Client: The target is TusC, a sulfurtransferase complex subunit from Cellvibrionaceae. What chemical problem does this site pose?

Consultant: A binder has to cover a largely nonpolar surface of helix and strand while accommodating the charged side chains and exposed backbone around it.

Client: Here is the target sequence: MRRQLLFINRHSPYGESVARDALDAVMTAAAYDQHISLLFLDDGVFQLLVGQAPGSIAQKSLGASLPALPLYEVEDIYVHLGSLQARGLSPEDLILESVTLLDDAAVQALRARQDHILSF

And here is the starting 63-residue minibinder: SNIYENMIELLDIMIDIAEEQLEEYKAKPGDPEARKKVKMLSKHLKDYRRRKKEVEEEMEEAQ

Co-folded model of the target and the binder:
Amino acid sequence: MRRQLLFINRHSPYGESVARDALDAVMTAAAYDQHISLLFLDDGVFQLLVGQAPGSIAQKSLGASLPALPLYEVEDIYVHLGSLQARGLSPEDLILESVTLLDDAAVQALRARQDHILSF
Amino acid sequence: SNIYENMIELLDIMIDIAEEQLEEYKAKPGDPEARKKVKMLSKHLKDYRRRKKEVEEEMEEAQ
């Protein structure tokens, strides 16, 4: 049976092994042919920001890992528009080109469709 | 719920999915592809249960 799983990123998950494990689990659930949706909300939207510094990329970052999601067939990627606006950000600031922007009503509709909702 | 509790819940969901698929494929013992999936799913279940224990220990150490 194919479950609908929503993974909500609300926080900036730097330096935590659990946060890395959460991303790995998302990709594994996709490999088990489950339907994965990923929503960036609140401070989680900062995970989608990447500044480019010529010749200064010092280490792998979360921003470098997120573009790999389509390789794991995680393509339903959503960003809460209100969260961007509250932080003075626009869609042009994001490292991912193909995200779907959701207003509050659309976020609620997305949540209502899910079998499981997990927030990180 | 904290990050550790959410990871444990996710691992429980993954265990449920793998157990459900394992039962589905075990019902087809004459199918070589089903036997291959049974072996794979059994290994993944062991890994998820082990990882769940590790996360529970990390949660205790973080407190």

Consultant: Its first helix makes most of the contacts, with support from the second. Each step alters the template, meaning the best design so far. Every structure and every gain, loss or tie here is computed, not measured.

Client: After changing Ile3 to His in the first helix, does binding go down?

Consultant: No, predicted binding stays level. Ile3 rests against target Val18 and Phe120, whereas histidine finds no lasting contact, so that packing seems dispensable. The template keeps Ile3.

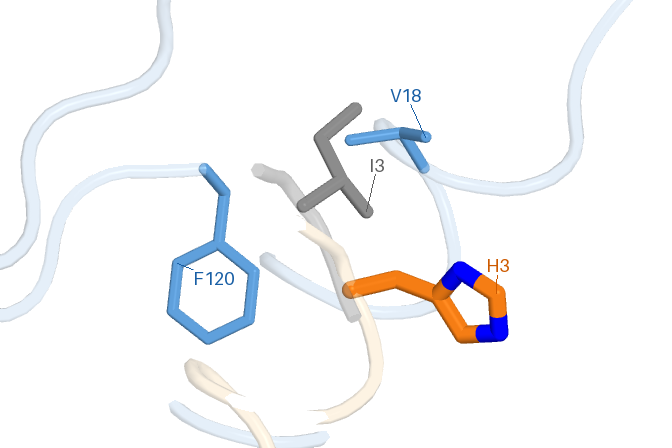
Binder Ile3 to His near target Val18 and Phe120, with the old side chain gray, the new one orange and target residues blue. The close-ups each come from a single predicted structure, whose polar contacts are dashed; the text follows the consensus of the predictions, so the two can differ.

Client: Describe the effect of Ile17 to Leu, further along that helix.

Consultant: Predicted affinity falls, and Ile17 stays. Isoleucine fits against target Arg3, Tyr32 and Gln34. With leucine, no reliable bound structure emerges, so a need for isoleucine's particular branching is only a guess.

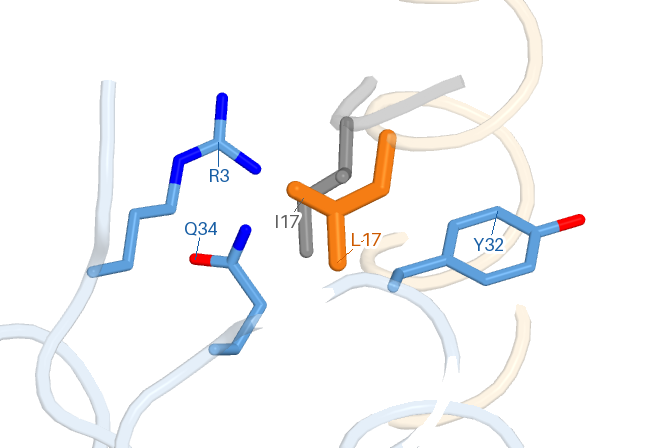
Binder Ile17 to Leu, with target Arg3, Tyr32 and Gln34.

Client: What happens when Glu9 to Lys is introduced in the first helix?

Consultant: Computed affinity holds steady. Both side chains lie against target Leu118, and lysine adds a hydrogen bond to the backbone of target Ile117. That brings no evident benefit, so Glu9 remains.

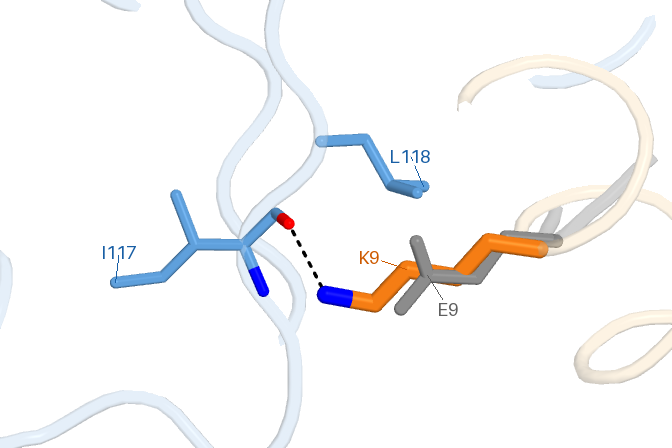
Binder Glu9 to Lys, with target Ile117 and Leu118.

Client: If we introduce Met7 to Trp nearby, should the binder improve?

Consultant: No, expect no meaningful change. Methionine touches target Val18, Asp21, Ala22 and Phe120. Tryptophan trades Val18 and Ala22 for Ala25, and binder Arg51 loses its salt bridge to target Asp21. Gains and losses may cancel; Met7 stays.

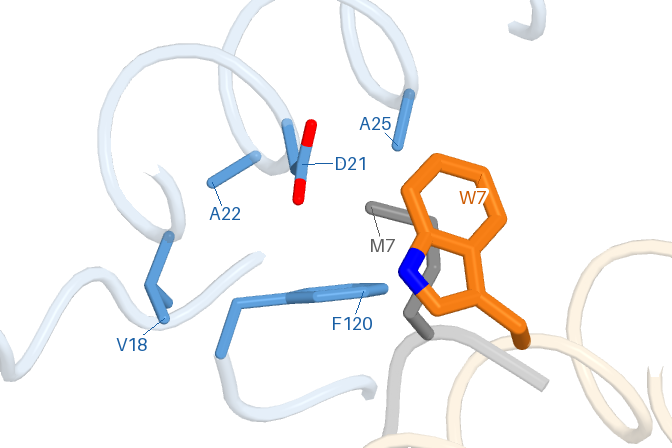
Binder Met7 to Trp, with target Val18, Asp21, Ala22, Ala25 and Phe120.

Client: Does Leu41 to Ile, in the second helix, weaken binding?

Consultant: No, it is predicted to stay level. Either isomer offers a nonpolar surface to the ring of target Tyr32, apparently equally well. The template keeps leucine.

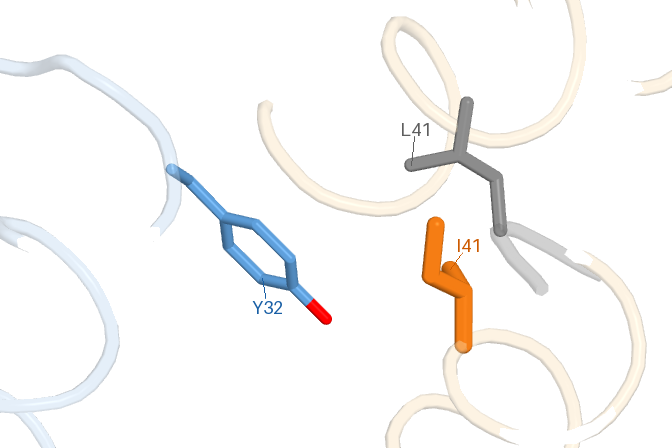
Binder Leu41 to Ile, with target Tyr32.

Client: Describe the result of Asn6 to Phe in the first helix.

Consultant: Predicted affinity drops, and the change is rejected. Asparagine hydrogen-bonds to the backbone of target Ser119 and leans on Phe120. The bulky ring may not fit there, but the modelled complex is too uncertain to tell.

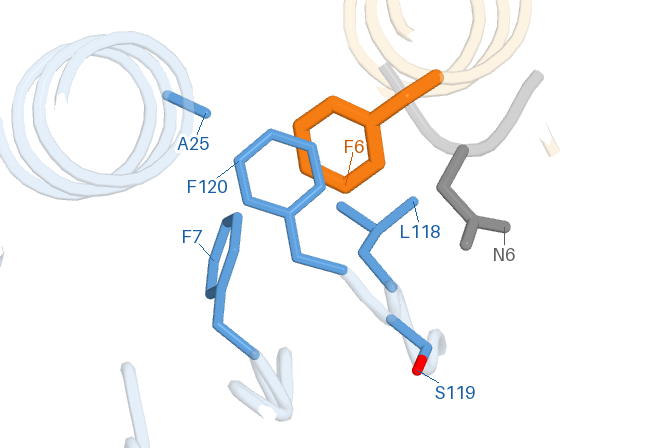
Binder Asn6 to Phe, with target Leu118, Ser119 and Phe120 among the residues drawn.

Client: What does Tyr48 to Ser, in the second helix, do to affinity?

Consultant: Modelled affinity is about the same. Tyrosine only grazes target Thr28 and Tyr32, while serine hydrogen-bonds to Tyr32. Binder Ile3 and Met7 shed some contacts, and Tyr48 is retained.

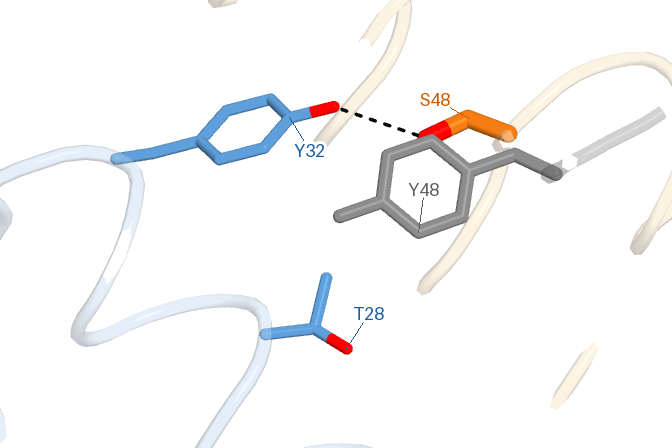
Binder Tyr48 to Ser, with target Thr28 and Tyr32.

Client: Should we expect an improvement from Asn6 to Thr?

Consultant: Yes, an improvement is expected, and Thr6 enters the template. Threonine keeps the contact with target Phe120 but lacks asparagine's bond to Ser119 in this model. Binder Met7 also loses contacts and Arg51 its salt bridge, so the contacts don't explain the gain. Perhaps a compact side chain with a methyl group suits the neighboring ring.

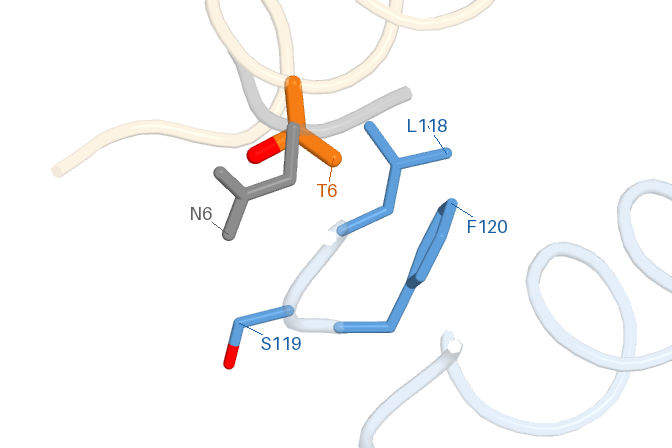
Binder Asn6 to Thr, with target Leu118, Ser119 and Phe120.

Client: After Glu20 to Tyr, late in the first helix, does binding go down?

Consultant: Yes, predicted binding falls sharply, so Glu20 stays. Glutamate forms a salt bridge with target Arg3, which neutral tyrosine cannot replace. That is a plausible cause, though the variant yields no trustworthy arrangement to inspect.

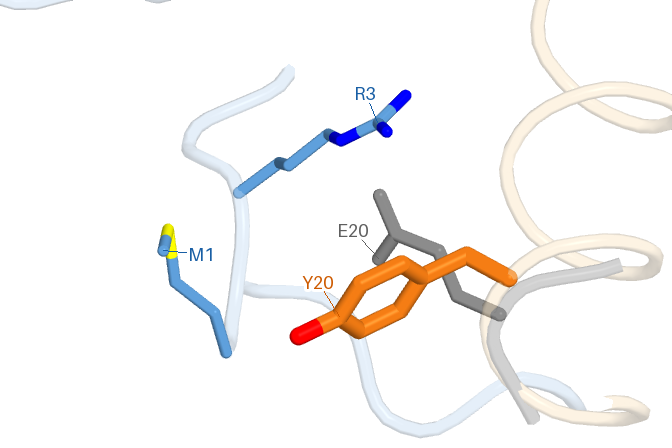
Binder Glu20 to Tyr, with target Met1 and Arg3.

Client: Describe the effect of Leu10 to Phe, midway along the first helix.

Consultant: Predicted affinity rises greatly, and Phe10 joins Thr6 in the template. Leucine contacts target Phe7, Ala25 and Leu118. Phenylalanine keeps all three and reaches Thr28, which binder Tyr48 now also presses against. The larger ring probably fills spare nonpolar space between the target's helix and strands.

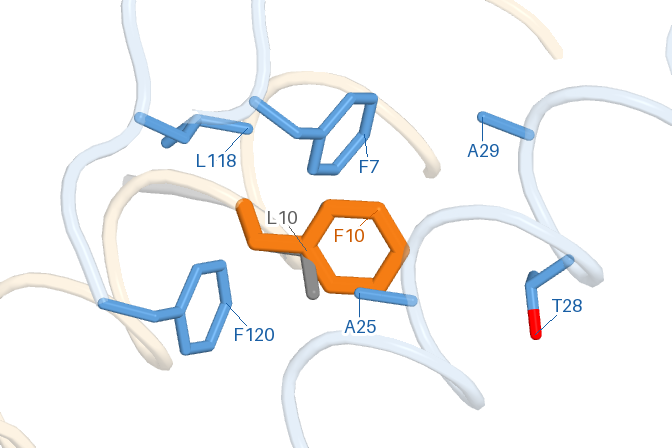
Binder Leu10 to Phe, with target residues including Phe7, Ala25, Thr28 and Leu118.

Client: What happens with Met14 to Phe, one turn further on?

Consultant: Computed affinity falls steeply, and Met14 is kept. Both residues touch target Thr28, Ala29 and Tyr32, but binder Tyr48 loses its contact with Thr28. I infer that a rigid ring crowds a spot where flexible methionine can adapt.

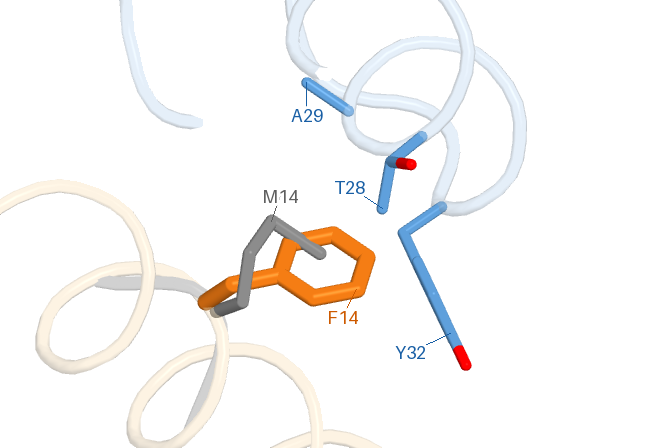
Binder Met14 to Phe, with target Thr28, Ala29 and Tyr32.

Client: If we introduce Glu9 to Lys on this newer template, should it improve?

Consultant: No, expect little difference. Lysine again keeps glutamate's contact with target Leu118 and adds the backbone bond to Ile117. Charge seems unimportant here, and Glu9 stays.

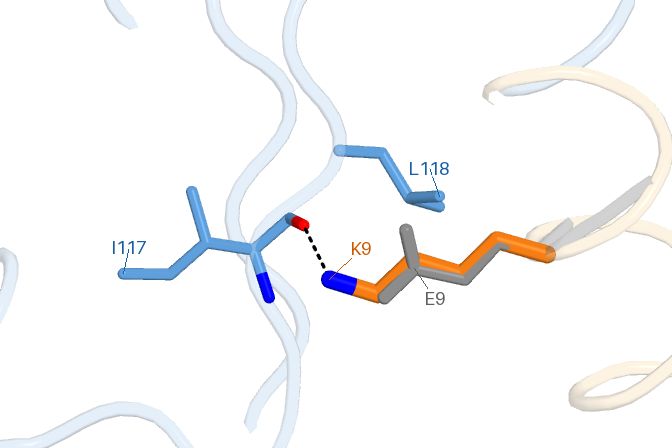
Binder Glu9 to Lys on the newer template, with target Ile117 and Leu118.

Client: Does binding go down after Thr6 to Lys?

Consultant: Yes, the predicted loss is large, so Thr6 remains. In the current template, threonine nestles against target Leu118 and Phe120 and does hydrogen-bond to the Ser119 backbone. Lysine only skims Ser119 and Phe120, suggesting that a long, charged chain cannot settle there.

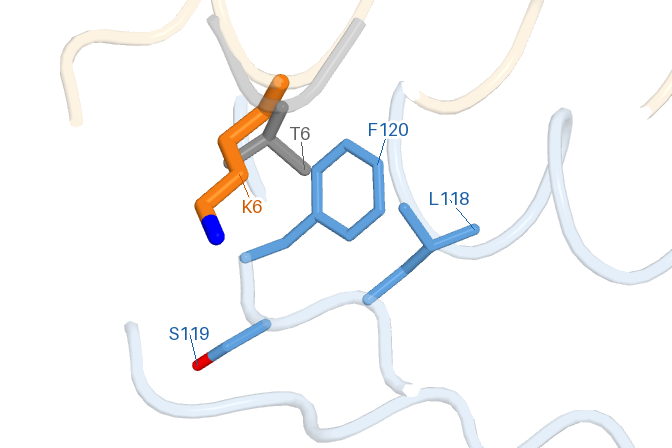
Binder Thr6 to Lys, with target Leu118, Ser119 and Phe120.

Client: Describe the result of Tyr48 to Phe.

Consultant: Predicted affinity holds steady. Tyr48 now lies against target Thr28 and Tyr32 and hydrogen-bonds to the latter. Phenylalanine preserves the packing without the bond, so the hydroxyl looks optional. The template is unchanged.

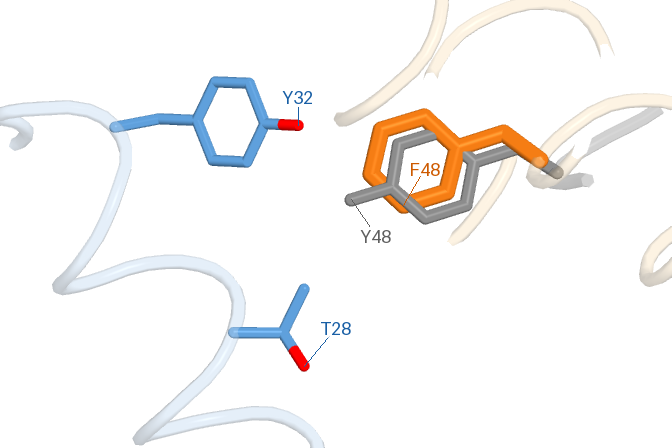
Binder Tyr48 to Phe, with target Thr28 and Tyr32.

Client: What happens to affinity with Thr6 to Asp?

Consultant: It is predicted to fall heavily, and threonine stays. Aspartate gives up the backbone bond and makes only glancing contact with target Leu118, Ser119 and Phe120, while binder Ile3 leaves Phe120. Small size is apparently not enough: a charge may be costly beside these nonpolar groups.

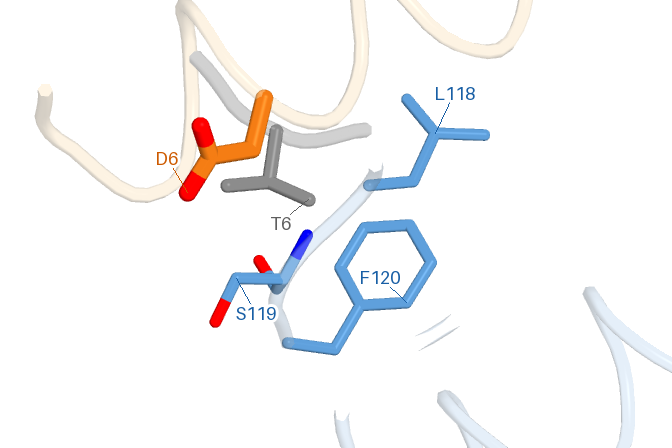
Binder Thr6 to Asp, with target Leu118, Ser119 and Phe120.

Client: Should His44 to Ile, in the second helix, improve the binder?

Consultant: No, expect a large decline, so His44 is retained. Histidine hydrogen-bonds to target Tyr32, whereas isoleucine can only rest against it. Binder Ile17 also loses touch with Tyr32, suggesting that the bond helps position that ring.

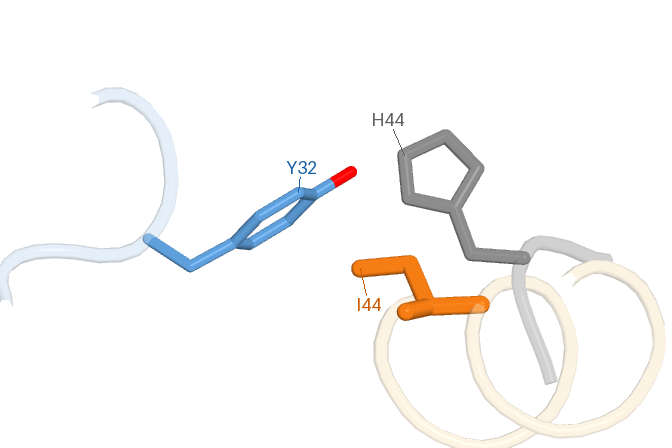
Binder His44 to Ile, with target Tyr32.

Client: After Glu9 to Gln, does binding go down?

Consultant: No, modelled binding stays level. Like lysine, glutamine keeps the contact with target Leu118 and bonds to the Ile117 backbone. Negative, positive and neutral side chains all seem acceptable, and Glu9 stays.

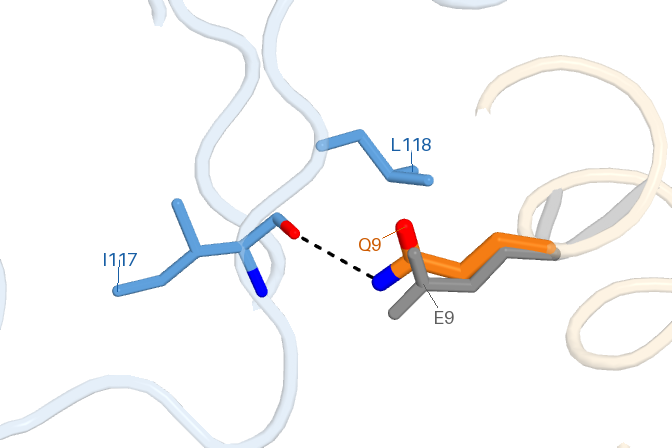
Binder Glu9 to Gln, with target Ile117 and Leu118.

Client: Describe the effect of Ile17 to Gln.

Consultant: Predicted affinity falls a long way, and Ile17 is kept. Glutamine still touches target Tyr32 and Gln34 but loses Arg3, and binder Gln21 swaps its hydrogen bond to the Tyr32 backbone for simple packing. Since leucine also fares worse, isoleucine's shape probably matters along with its nonpolar character.

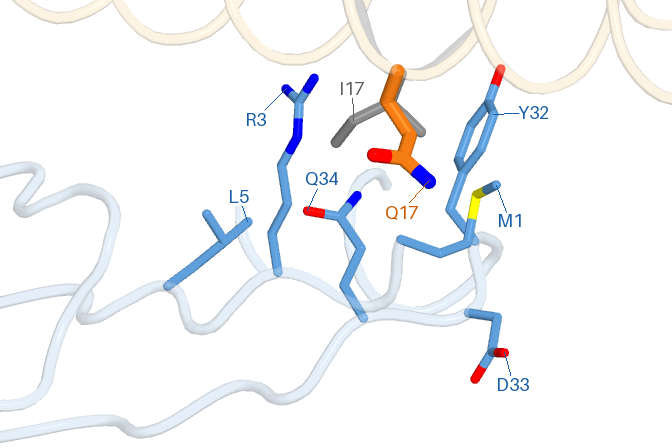
Binder Ile17 to Gln, with target residues including Arg3, Tyr32 and Gln34.

Client: Which design is best overall?

Consultant: The template carrying Asn6 to Thr and Leu10 to Phe, which is predicted to bind far better than the start, with a confidently modelled interface.

Its sequence is: SNIYETMIEFLDIMIDIAEEQLEEYKAKPGDPEARKKVKMLSKHLKDYRRRKKEVEEEMEEAQ

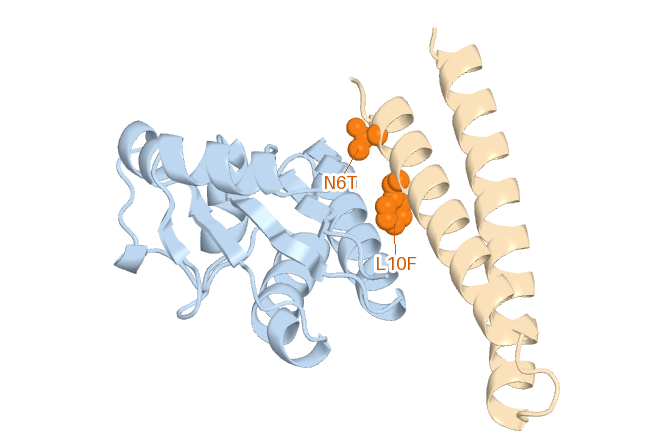
The final complex, with the target pale blue, the binder pale orange and the side chains that differ from the start as orange spheres.

Client: So what does this target want from a binder?

Consultant: The predictions favor a closely fitted nonpolar stripe on the binder's first helix: aromatic Phe10 against target Phe7, Ala25, Thr28 and Leu118, flexible Met14 over target Thr28, Ala29 and Tyr32, and branched Ile17 between target Arg3 and Tyr32. At binder position 6 they favor compact, uncharged threonine beside target Ser119 and Phe120.

They also favor keeping binder Glu20 paired with target Arg3, and binder His44 bonded to target Tyr32. Binder Gln21 bonds to the Tyr32 backbone and Ile13 covers target His116 and Leu118, though neither is varied here. Binder positions 3, 7, 9, 41 and 48 tolerate the substitutions tried.

The predictions argue against a charge or large ring at binder position 6, phenylalanine at 14, leucine or glutamine at 17, and giving up the acid at 20 or the hydrogen bond at 44.